# Editing a nanobody against an Ignavibacteria nucleotidyltransferase domain

The target was a polymerase beta nucleotidyltransferase domain-containing protein from Ignavibacteria.

Target sequence: MQSNNVTEKLIEKLSSAFSDFNGLYHFGSRAANTNRAESDYDYILIFEKTGYEKELEVAGIISLVEYEEDAAIDYKIFTTKGIRSIEYIRKEVNPIFINKAVDNGIYYGRI

Starting nanobody: QVQLVESGGGLVQPGGSLRLSCVASGFTIRPYKINWFRQAPGKEREFVAGVSGFLGITYYADSVKGRFTVSRDDAKNTVYLQMNSLKPEDTGVYYCKRQGFTPFEDLWGQGTQVTVSS

A model of the two together, with the target as the first chain:
């Protein structure tokens, strides 16, 4: 299974910055049609814990990768517990996004 | 409270221009991606343009490239959409959206009406 340069950079930077980074789901964007979607790459990022300070650091890392790769990146941060409870929060969390990531995406993680 | 308020919409002739503003209050926009969407009557809300947090990378739907420019002024806590060479198909309610870091933090404005009509 091949990853792209954006995904490899994200995994490297997030793993280096956060010891509790558990992995990410990468799922397709709408890059195959002639209209650019809101983003080129879509991710769920999984950590053991979240918080505003981590959220800002992640946002900074994402912005740097967007600049370096000239790419539009959308993402959402989840805890490991939160992603495992997906059936309980689907209605409240934009179920289309989560279903695409979990059902059709590629997981890159330690376990 | 935490909100986004759009303004600057109105009635304009084809080929005209409008500048929309999206003013944030209750939070600072600097780390957030802010996107513009629009919705014509009877249609789904569609992406128009967006600008990333921090570095200000811009993105555009193909239908507006070359005509619209999104920009941000973090000191004024405001995002702008400059719309040039307007067409009747640009008619709709324009919304700004703050892309949340977590699933529960997306924020939408109330919208501003843009009507392009002769």
């Amino acid at each position: 299974m091949q990853s792209n340069n954006v995904t490899e950079k994200l995994i490297e930077k997030l793993s280096s910055a956060f010891s509790d980074f558990n992995g990410l789901y990468h799922f397709g964007s709408r890059a195959a049609n002639t209209n650019r979607a809101e983003s080129d790459y879509d991710y769920i990022l999984i950590f053991e814990k979240t918080g505003y300070e981590k959220e800002l650091e992640v946002a900074g890392i994402i912005s740097l990768v967007e600049y370096e790769e000239d790419a539009a990146i959308d993402y959402k941060i989840f805890t490991t517990k939160g992603i495992r409870s997906i059936e309980y929060i689907r209605k409240e969390v934009n179920p289309i996004f989560i279903n695409k990531a979990v059902d059709n995406g590629i997981y890159y993680g330690r376990i | 409270q935490v909100q986004l308020v759009e303004s600057g919409g109105g009635l304009v002739q084809p080929g005209g221009s409008l500048r929309l503003s999206c003013v944030a209050s209750g939070f600072t926009i600097r780390p957030y991606k802010i996107n513009w969407f629009r919705q014509a009557p009877g249609k789904e809300r569609e992406f128009v343009a967006g600008v990333s947090g921090f570095l200000g990378i811009t993105y555009y739907a193909d239908s507006v490239k070359g005509r619209f420019t999104v920009s941000r002024d973090d000191a004024k806590n405001t995002v702008y959409l400059q719309m040039n060479s307007l067409k009747p198909e640009d008619t709709g309610v324009y919304y700004c959206k703050r892309q949340g870091f977590t699933p529960f933090e997306d924020l939408w404005g109330q919208g501003t009406q843009v009507t392009v009509s002769s």

Numbering runs sequentially along each chain, without an antibody scheme. All structures and binding outcomes here were computed rather than measured.

The site combined a target helix carrying Leu56, Ala59, Ser63 and Tyr67 with a strand running from Asp74 to Phe78. The nanobody's CDR2 lay along the helix, while CDR3 met the strand. Each candidate was made from the best design so far, called the parent.

## Candidate 1: Gly100Trp + Thr102Asp

After Gly100Trp + Thr102Asp, the binder was predicted to hold the target more loosely than the parent did, with no reliable pose. In CDR3, the Gly100 backbone had hydrogen-bonded to target Lys76, and Thr102 had grazed target Glu55, Lys76 and Ile77. Tryptophan may have crowded the strand, or aspartate may have repelled Glu55.

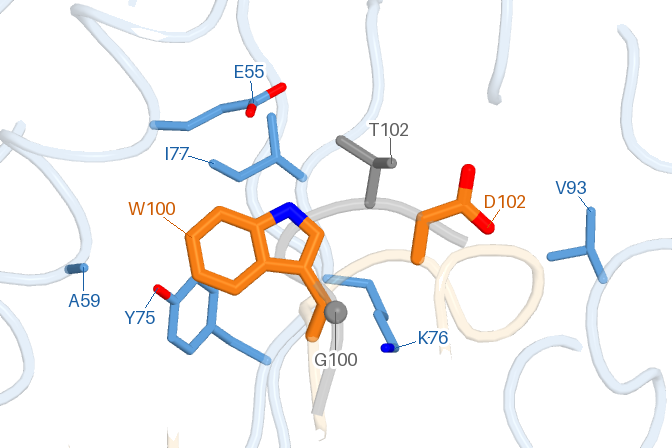
Gly100Trp + Thr102Asp on the parent's pose near target Glu55, Lys76 and Ile77, with old side chains gray, new ones orange and target residues blue. Here and below, any dashes link polar atoms that lie close in one sampled model; a bond that most other predictions lack is treated as absent in the text.

## Candidate 2: Tyr59Gln

For Tyr59Gln, the modelled interface bound worse. Tyr59 in CDR2 had hydrogen-bonded to target Glu66 and packed against Ala72, whereas the variant found no convincing placement. Glutamine can also donate hydrogen bonds, but its shorter reach may not have served in this parent.

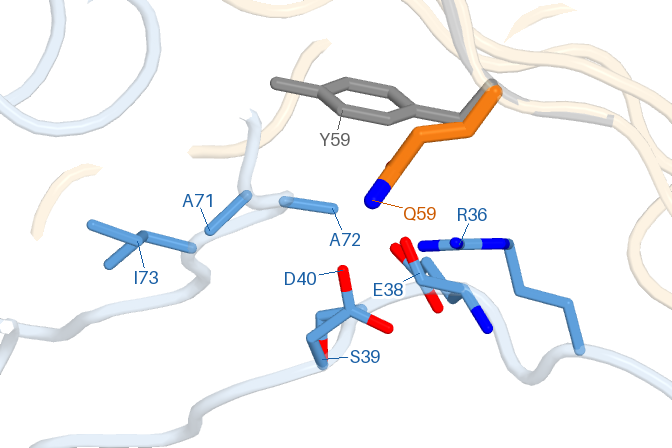
Tyr59Gln overlaid on the parent's pose, near target Glu38 and Ala72.

## Candidate 3: Pro31Ala

Prediction placed Pro31Ala below the parent and left its pose uncertain. Pro31 in CDR1 had rested on target Leu56. Alanine offers less nonpolar surface and frees the backbone, and either effect could have mattered.

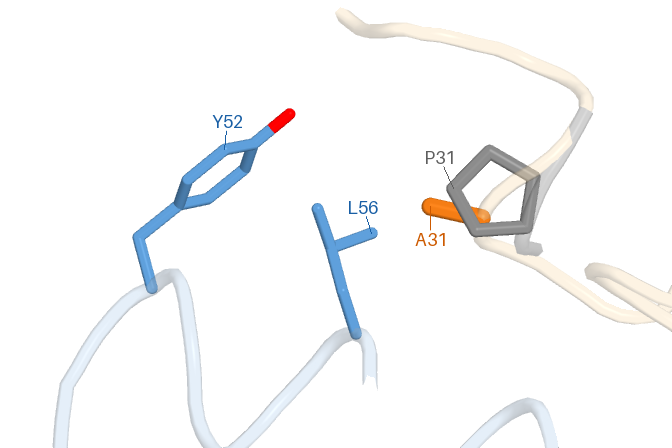
Pro31Ala beside target Tyr52 and Leu56.

## Candidate 4: Asn35Tyr + Phe54Gln

With Asn35Tyr + Phe54Gln, the expected grip was looser than the parent's, and no clear pose emerged. Asn35 in CDR1 had hydrogen-bonded to target Glu38, and Phe54 in CDR2 had covered target Ala59, Gly60 and Ser63. Such small residues leave a flat patch that plausibly suits a ring better than an amide, though either edit could have been responsible.

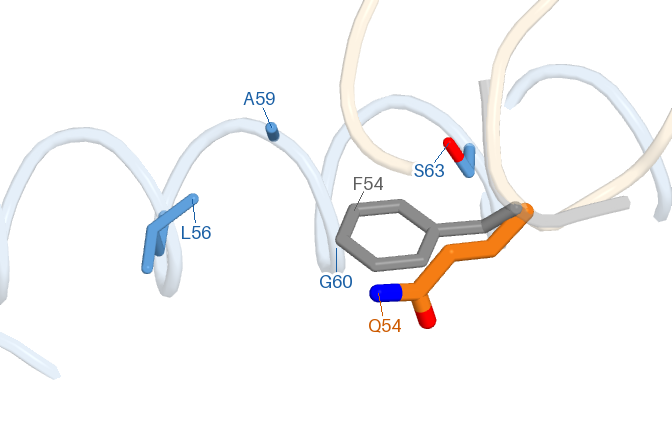
Phe54Gln overlaid on the parent's pose, facing target Ala59, Gly60 and Ser63.

## Candidate 5: Gly53Asn + Phe104Trp

The Gly53Asn + Phe104Trp interface was computed to bind worse, without a dependable pose. Gly53 in CDR2 had made a backbone hydrogen bond to target Ser63, and Phe104 in CDR3 had leaned on target Glu92. Both edits added bulk, perhaps more than one of these spots could take.

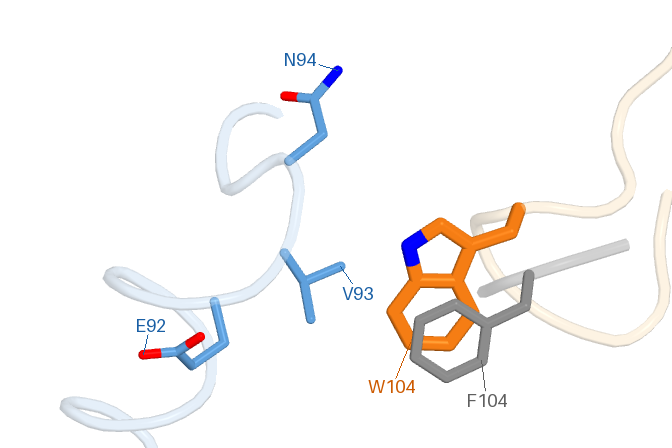
Phe104Trp near target Glu92, Val93 and Asn94.

## Candidate 6: Phe54Ile + Gly100Asn

Phe54Ile + Gly100Asn fell below the parent in predicted binding and could not be placed reliably. Isoleucine kept position 54 nonpolar but lacked the flat face that had covered target Ala59 and Gly60. Asparagine added a side chain where the binder's backbone had met target Lys76.

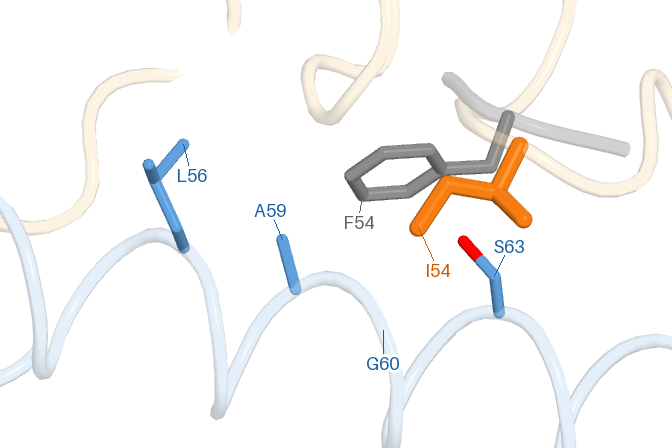
Phe54Ile opposite target Ala59, Gly60 and Ser63.

## Candidate 7: Ser52Asn + Tyr59Glu

After Ser52Asn + Tyr59Glu, the modelled hold was weaker than the parent's and the pose unresolved. Ser52 in CDR2 had only brushed target Glu66, while Tyr59 had hydrogen-bonded to it. Glutamate put a negative charge near both Glu66 and Glu38 of the target, a plausible penalty that was not tested alone.

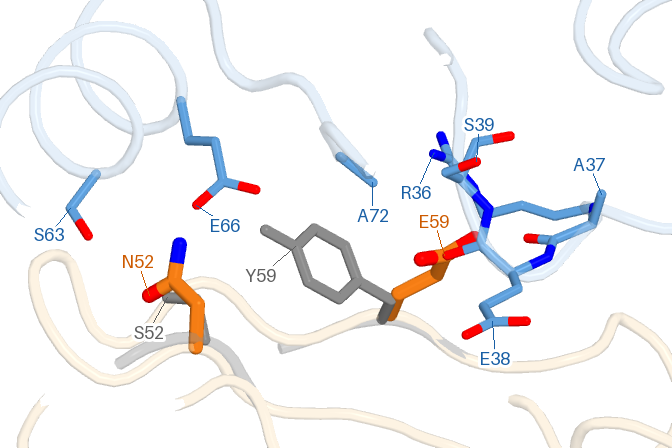
Ser52Asn + Tyr59Glu overlaid on the parent's pose, near target Glu38, Glu66 and Ala72.

## Candidate 8: Ser52Glu + Leu55Ala

For Ser52Glu + Leu55Ala, predicted binding was worse, with no trustworthy pose. Leu55 in CDR2 had packed against target Ser63 and Tyr67, and alanine probably could not reach as far. The other edit brought an acid next to target Glu66, which may also have hurt.

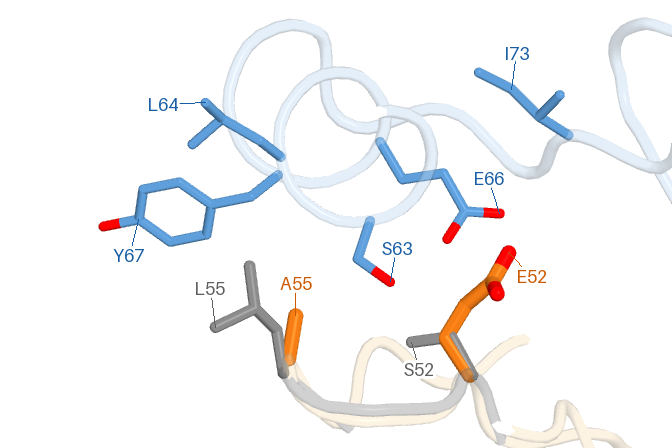
Ser52Glu + Leu55Ala overlaid on the parent's pose, near target Ser63, Glu66 and Tyr67.

## Candidate 9: Asn35Gly + Tyr59Phe

The model put Asn35Gly + Tyr59Phe behind the parent and did not settle on a pose. The edits removed the amide and hydroxyl that had hydrogen-bonded to target Glu38 and Glu66, respectively. This parent may have depended on one or both bonds.

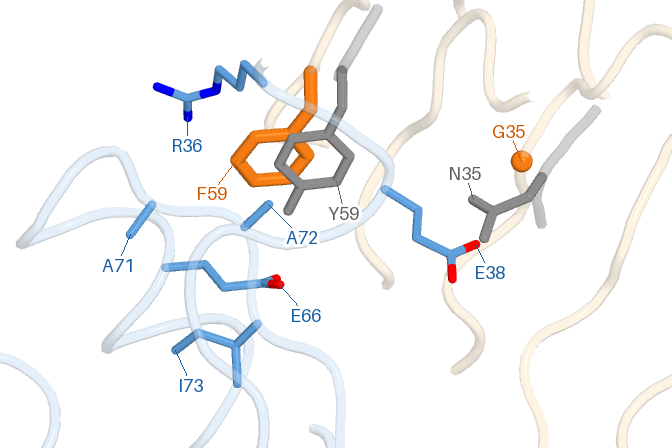
Asn35Gly + Tyr59Phe near target Glu38, Glu66 and Ala72.

## Candidate 10: Thr102Ala

After Thr102Ala, the binder was expected to hold on more loosely than the parent, and its placement was uncertain. Thr102 had made only glancing contact with target Glu55, Lys76 and Ile77, so the contacts did not explain the loss. Threonine may have helped shape CDR3.

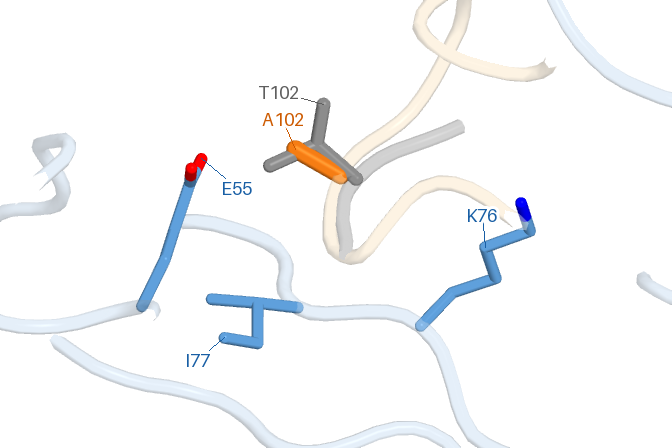
Thr102Ala near target Glu55, Lys76 and Ile77.

## Candidate 11: Tyr32Arg + Asp106Asn

The Tyr32Arg + Asp106Asn interface was predicted to bind worse and lacked a clear pose. Tyr32 in CDR1 had hardly reached target Tyr52, but Asp106 in CDR3 had formed a salt bridge with target Lys76. Neutral asparagine cannot keep that charge pairing, a likely cost, though arginine may have contributed.

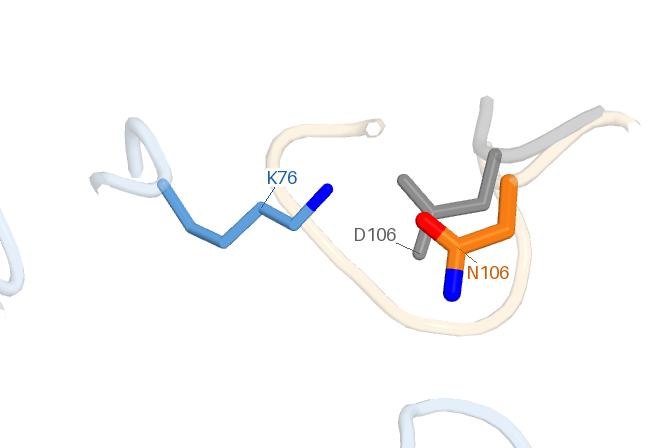
Asp106Asn overlaid on the parent's pose, beside target Lys76.

## Candidate 12: Ser52Thr + Pro103Val

Prediction placed Ser52Thr + Pro103Val far above the parent. Where Ser52 had skimmed target Glu66, threonine packed on both Glu66 and Ala72. In CDR3, Pro103 had sat on target Phe78 and Val93, whereas valine sat on Lys76 and Phe78. The binder's Gly53 lost its hydrogen bond to target Ser63.

Threonine's extra methyl may have filled a small gap, and valine may have let the loop settle against the strand. Neither edit was isolated, and both were carried forward.

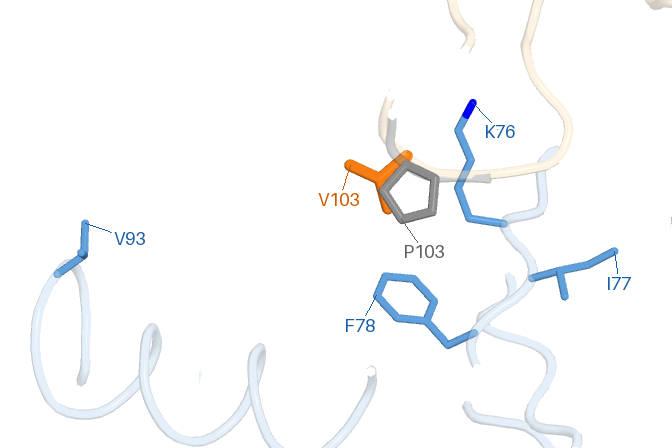
Pro103Val near target Lys76, Phe78 and Val93.

## Candidate 13: Tyr59Gln + Phe104Tyr

After Tyr59Gln + Phe104Tyr, the binder was predicted to hold on more tightly than the parent. In this parent, Tyr59 packed on target Glu38 and Ala72 without its earlier bond to Glu66, and glutamine kept the Ala72 contact. Phe104 had no steady partner, but tyrosine packed on target Ile89 and Val93.

Binder Val103 also reached target Ile89, and Asp106 gained a hydrogen bond to target Asn94. Binder Lys33 lost its salt bridge to target Glu66 and its bond to the Ile73 backbone.

Tyr59Gln alone had hurt the starting design. It may have become cheaper once the Glu66 bond was gone, or better CDR3 packing may have outweighed it. Both edits were kept.

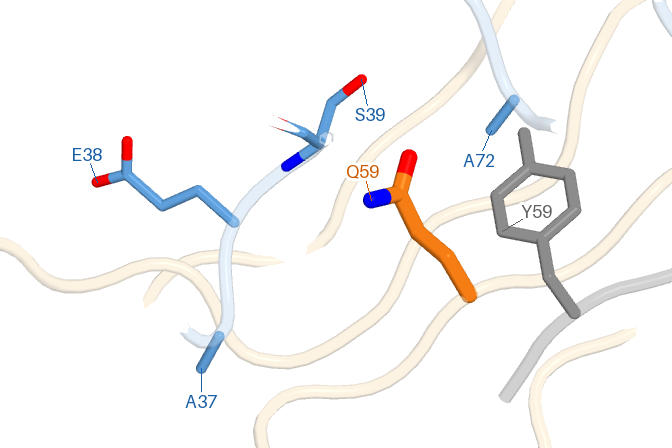
Tyr59Gln near target Ala37, Glu38 and Ala72.

## Candidate 14: Ile57Tyr + Gly100Ser

For Ile57Tyr + Gly100Ser, the computed interface bound far worse, with no reliable pose. Ile57 in CDR2 had fitted against target Glu66 and Ala71, where tyrosine may have been too large. Even serine could have disturbed the backbone bond from position 100 to target Lys76.

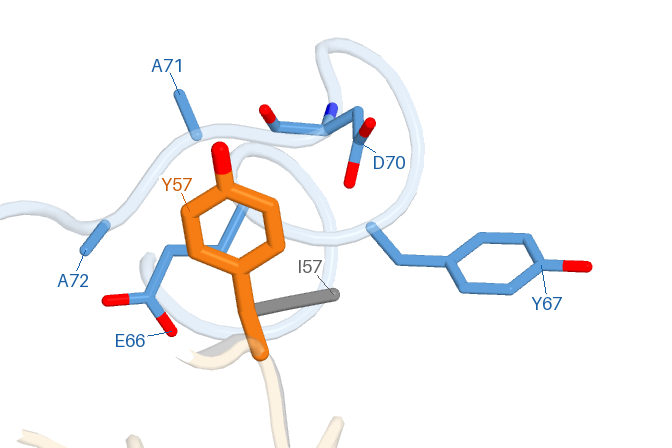
Ile57Tyr overlaid on the parent's pose, near target Glu66, Tyr67 and Ala71.

## Candidate 15: Pro31Thr + Gly100Asp

Pro31Thr + Gly100Asp landed far below the parent in the prediction and had no convincing placement. Threonine replaced the ring that had rested on target Leu56. Aspartate might in principle pair with target Lys76, but any such benefit seemingly failed to offset losing the proline, the glycine or both.

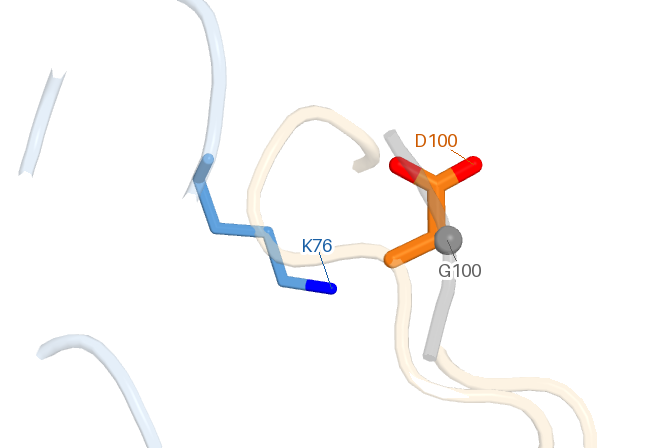
Gly100Asp overlaid on the parent's pose, beside target Lys76.

## Candidate 16: Phe54Gln

After Phe54Gln, the modelled hold was looser than the parent's. Phenylalanine had covered target Ala59, Gly60 and Ser63, while glutamine merely grazed the last two. Binder Thr52 also lost its packing on target Glu66 and Ala72. As a single edit, this suggested that the ring helped seat neighbouring CDR2 residues too.

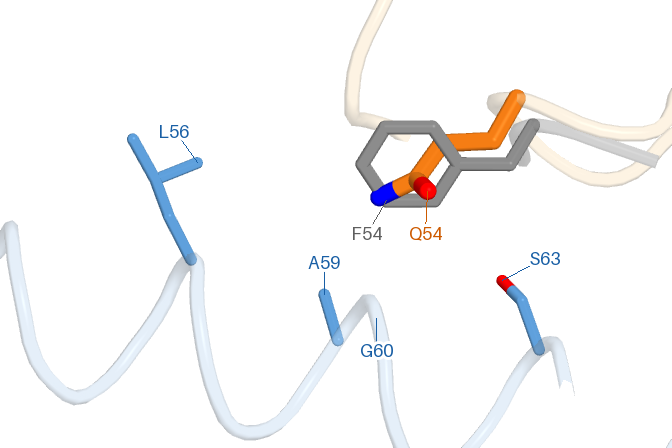
Phe54Gln facing target Ala59, Gly60 and Ser63.

## Candidate 17: Gly100Asn + Phe101Leu

The Gly100Asn + Phe101Leu interface was expected to bind far worse, and its pose was unresolved. Phe101 in CDR3 had packed on target Tyr52, Glu55, Leu56 and Ala59 while bonding backbone to backbone with Ile77. Leucine may have underfilled that space, or asparagine may have disrupted the adjacent bond to target Lys76.

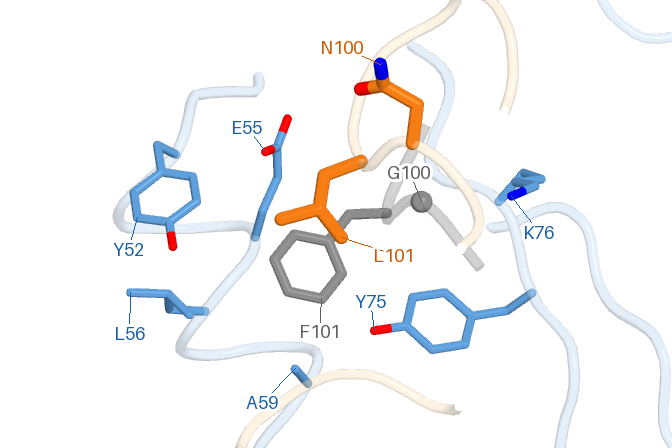
Gly100Asn + Phe101Leu overlaid on the parent's pose, near target Glu55, Leu56, Ala59 and Lys76.

## Candidate 18: Ile57Ser + Thr102Ile

The model placed Ile57Ser + Thr102Ile far below the parent, without a dependable pose. Serine removed most of the nonpolar surface that had met target Glu66 and Ala71. Isoleucine replaced the hydroxyl of Thr102, which had lightly touched target Glu55, Lys76 and Ile77. Lost packing or an altered CDR3 shape could have been the cause.

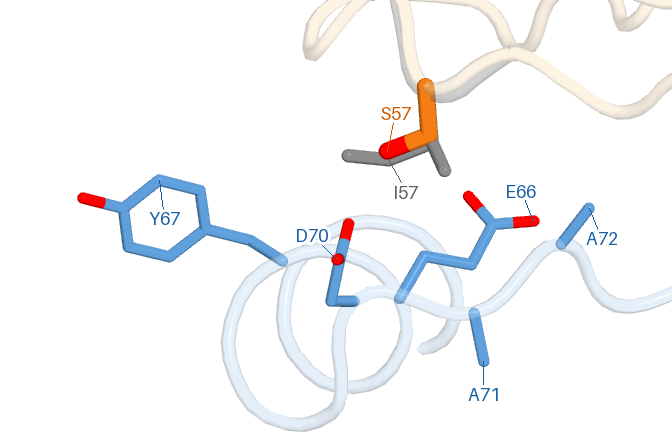
Ile57Ser overlaid on the parent's pose, near target Glu66 and Ala71.

## Candidate 19: Leu55Phe

After Leu55Phe, the binder was predicted to hold the target more tightly than the parent did. Leucine had packed only on target Tyr67, whereas phenylalanine spanned Ser63, Leu64 and Tyr67. Binder Val103 also gained contact with target Val93. The broader ring probably covered this largely nonpolar stretch of helix better, and the edit was kept.

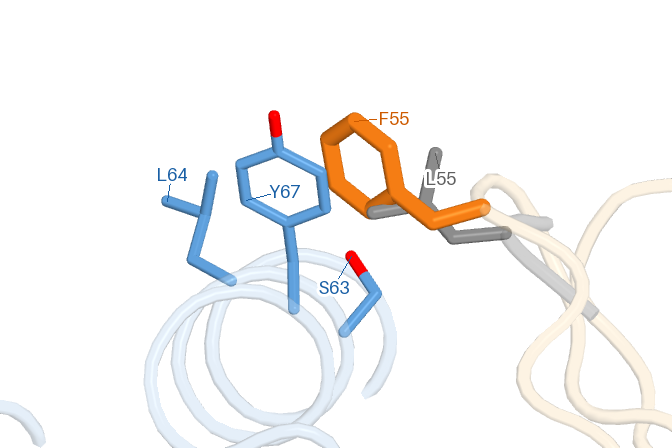
Leu55Phe against target Ser63, Leu64 and Tyr67.

## The best design and what the target wants

Candidate 19 was the best overall, carrying Ser52Thr + Leu55Phe + Tyr59Gln + Pro103Val + Phe104Tyr. It had a confidently modelled interface and was predicted to bind far better than the starting nanobody.

Final sequence: QVQLVESGGGLVQPGGSLRLSCVASGFTIRPYKINWFRQAPGKEREFVAGVTGFFGITQYADSVKGRFTVSRDDAKNTVYLQMNSLKPEDTGVYYCKRQGFTVYEDLWGQGTQVTVSS

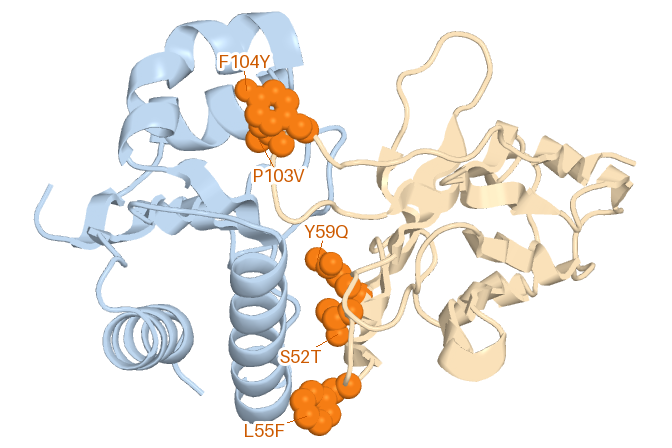
The final complex, with the target pale blue, the binder pale orange and side chains that differ from the start as orange spheres.

Along the target helix, the predictions favored aromatic rings at binder positions 54 and 55, both supported by single edits. Pro31 and Phe101 covered target Leu56, while the branched Thr52 and Ile57 packed around target Glu66. Gln59 finished bonded to the target Glu38 backbone, but was favored only in combination.

At the strand, the predictions favored keeping Gly100, Phe101 and Thr102, the first two making backbone bonds to target Lys76 and Ile77. Binder Lys33 and Gln99 paired with target Asp74, and Asp106 with target Lys76. Val103 and Tyr104 supplied nonpolar packing around target Val93.

The predictions argued against glutamine at 54 and alanine at 31 or 102. They also disfavored any tested side chain at 100, acids at 52 or 59, resizing Ile57 and neutralizing Asp106, although those changes were only tried alongside other edits.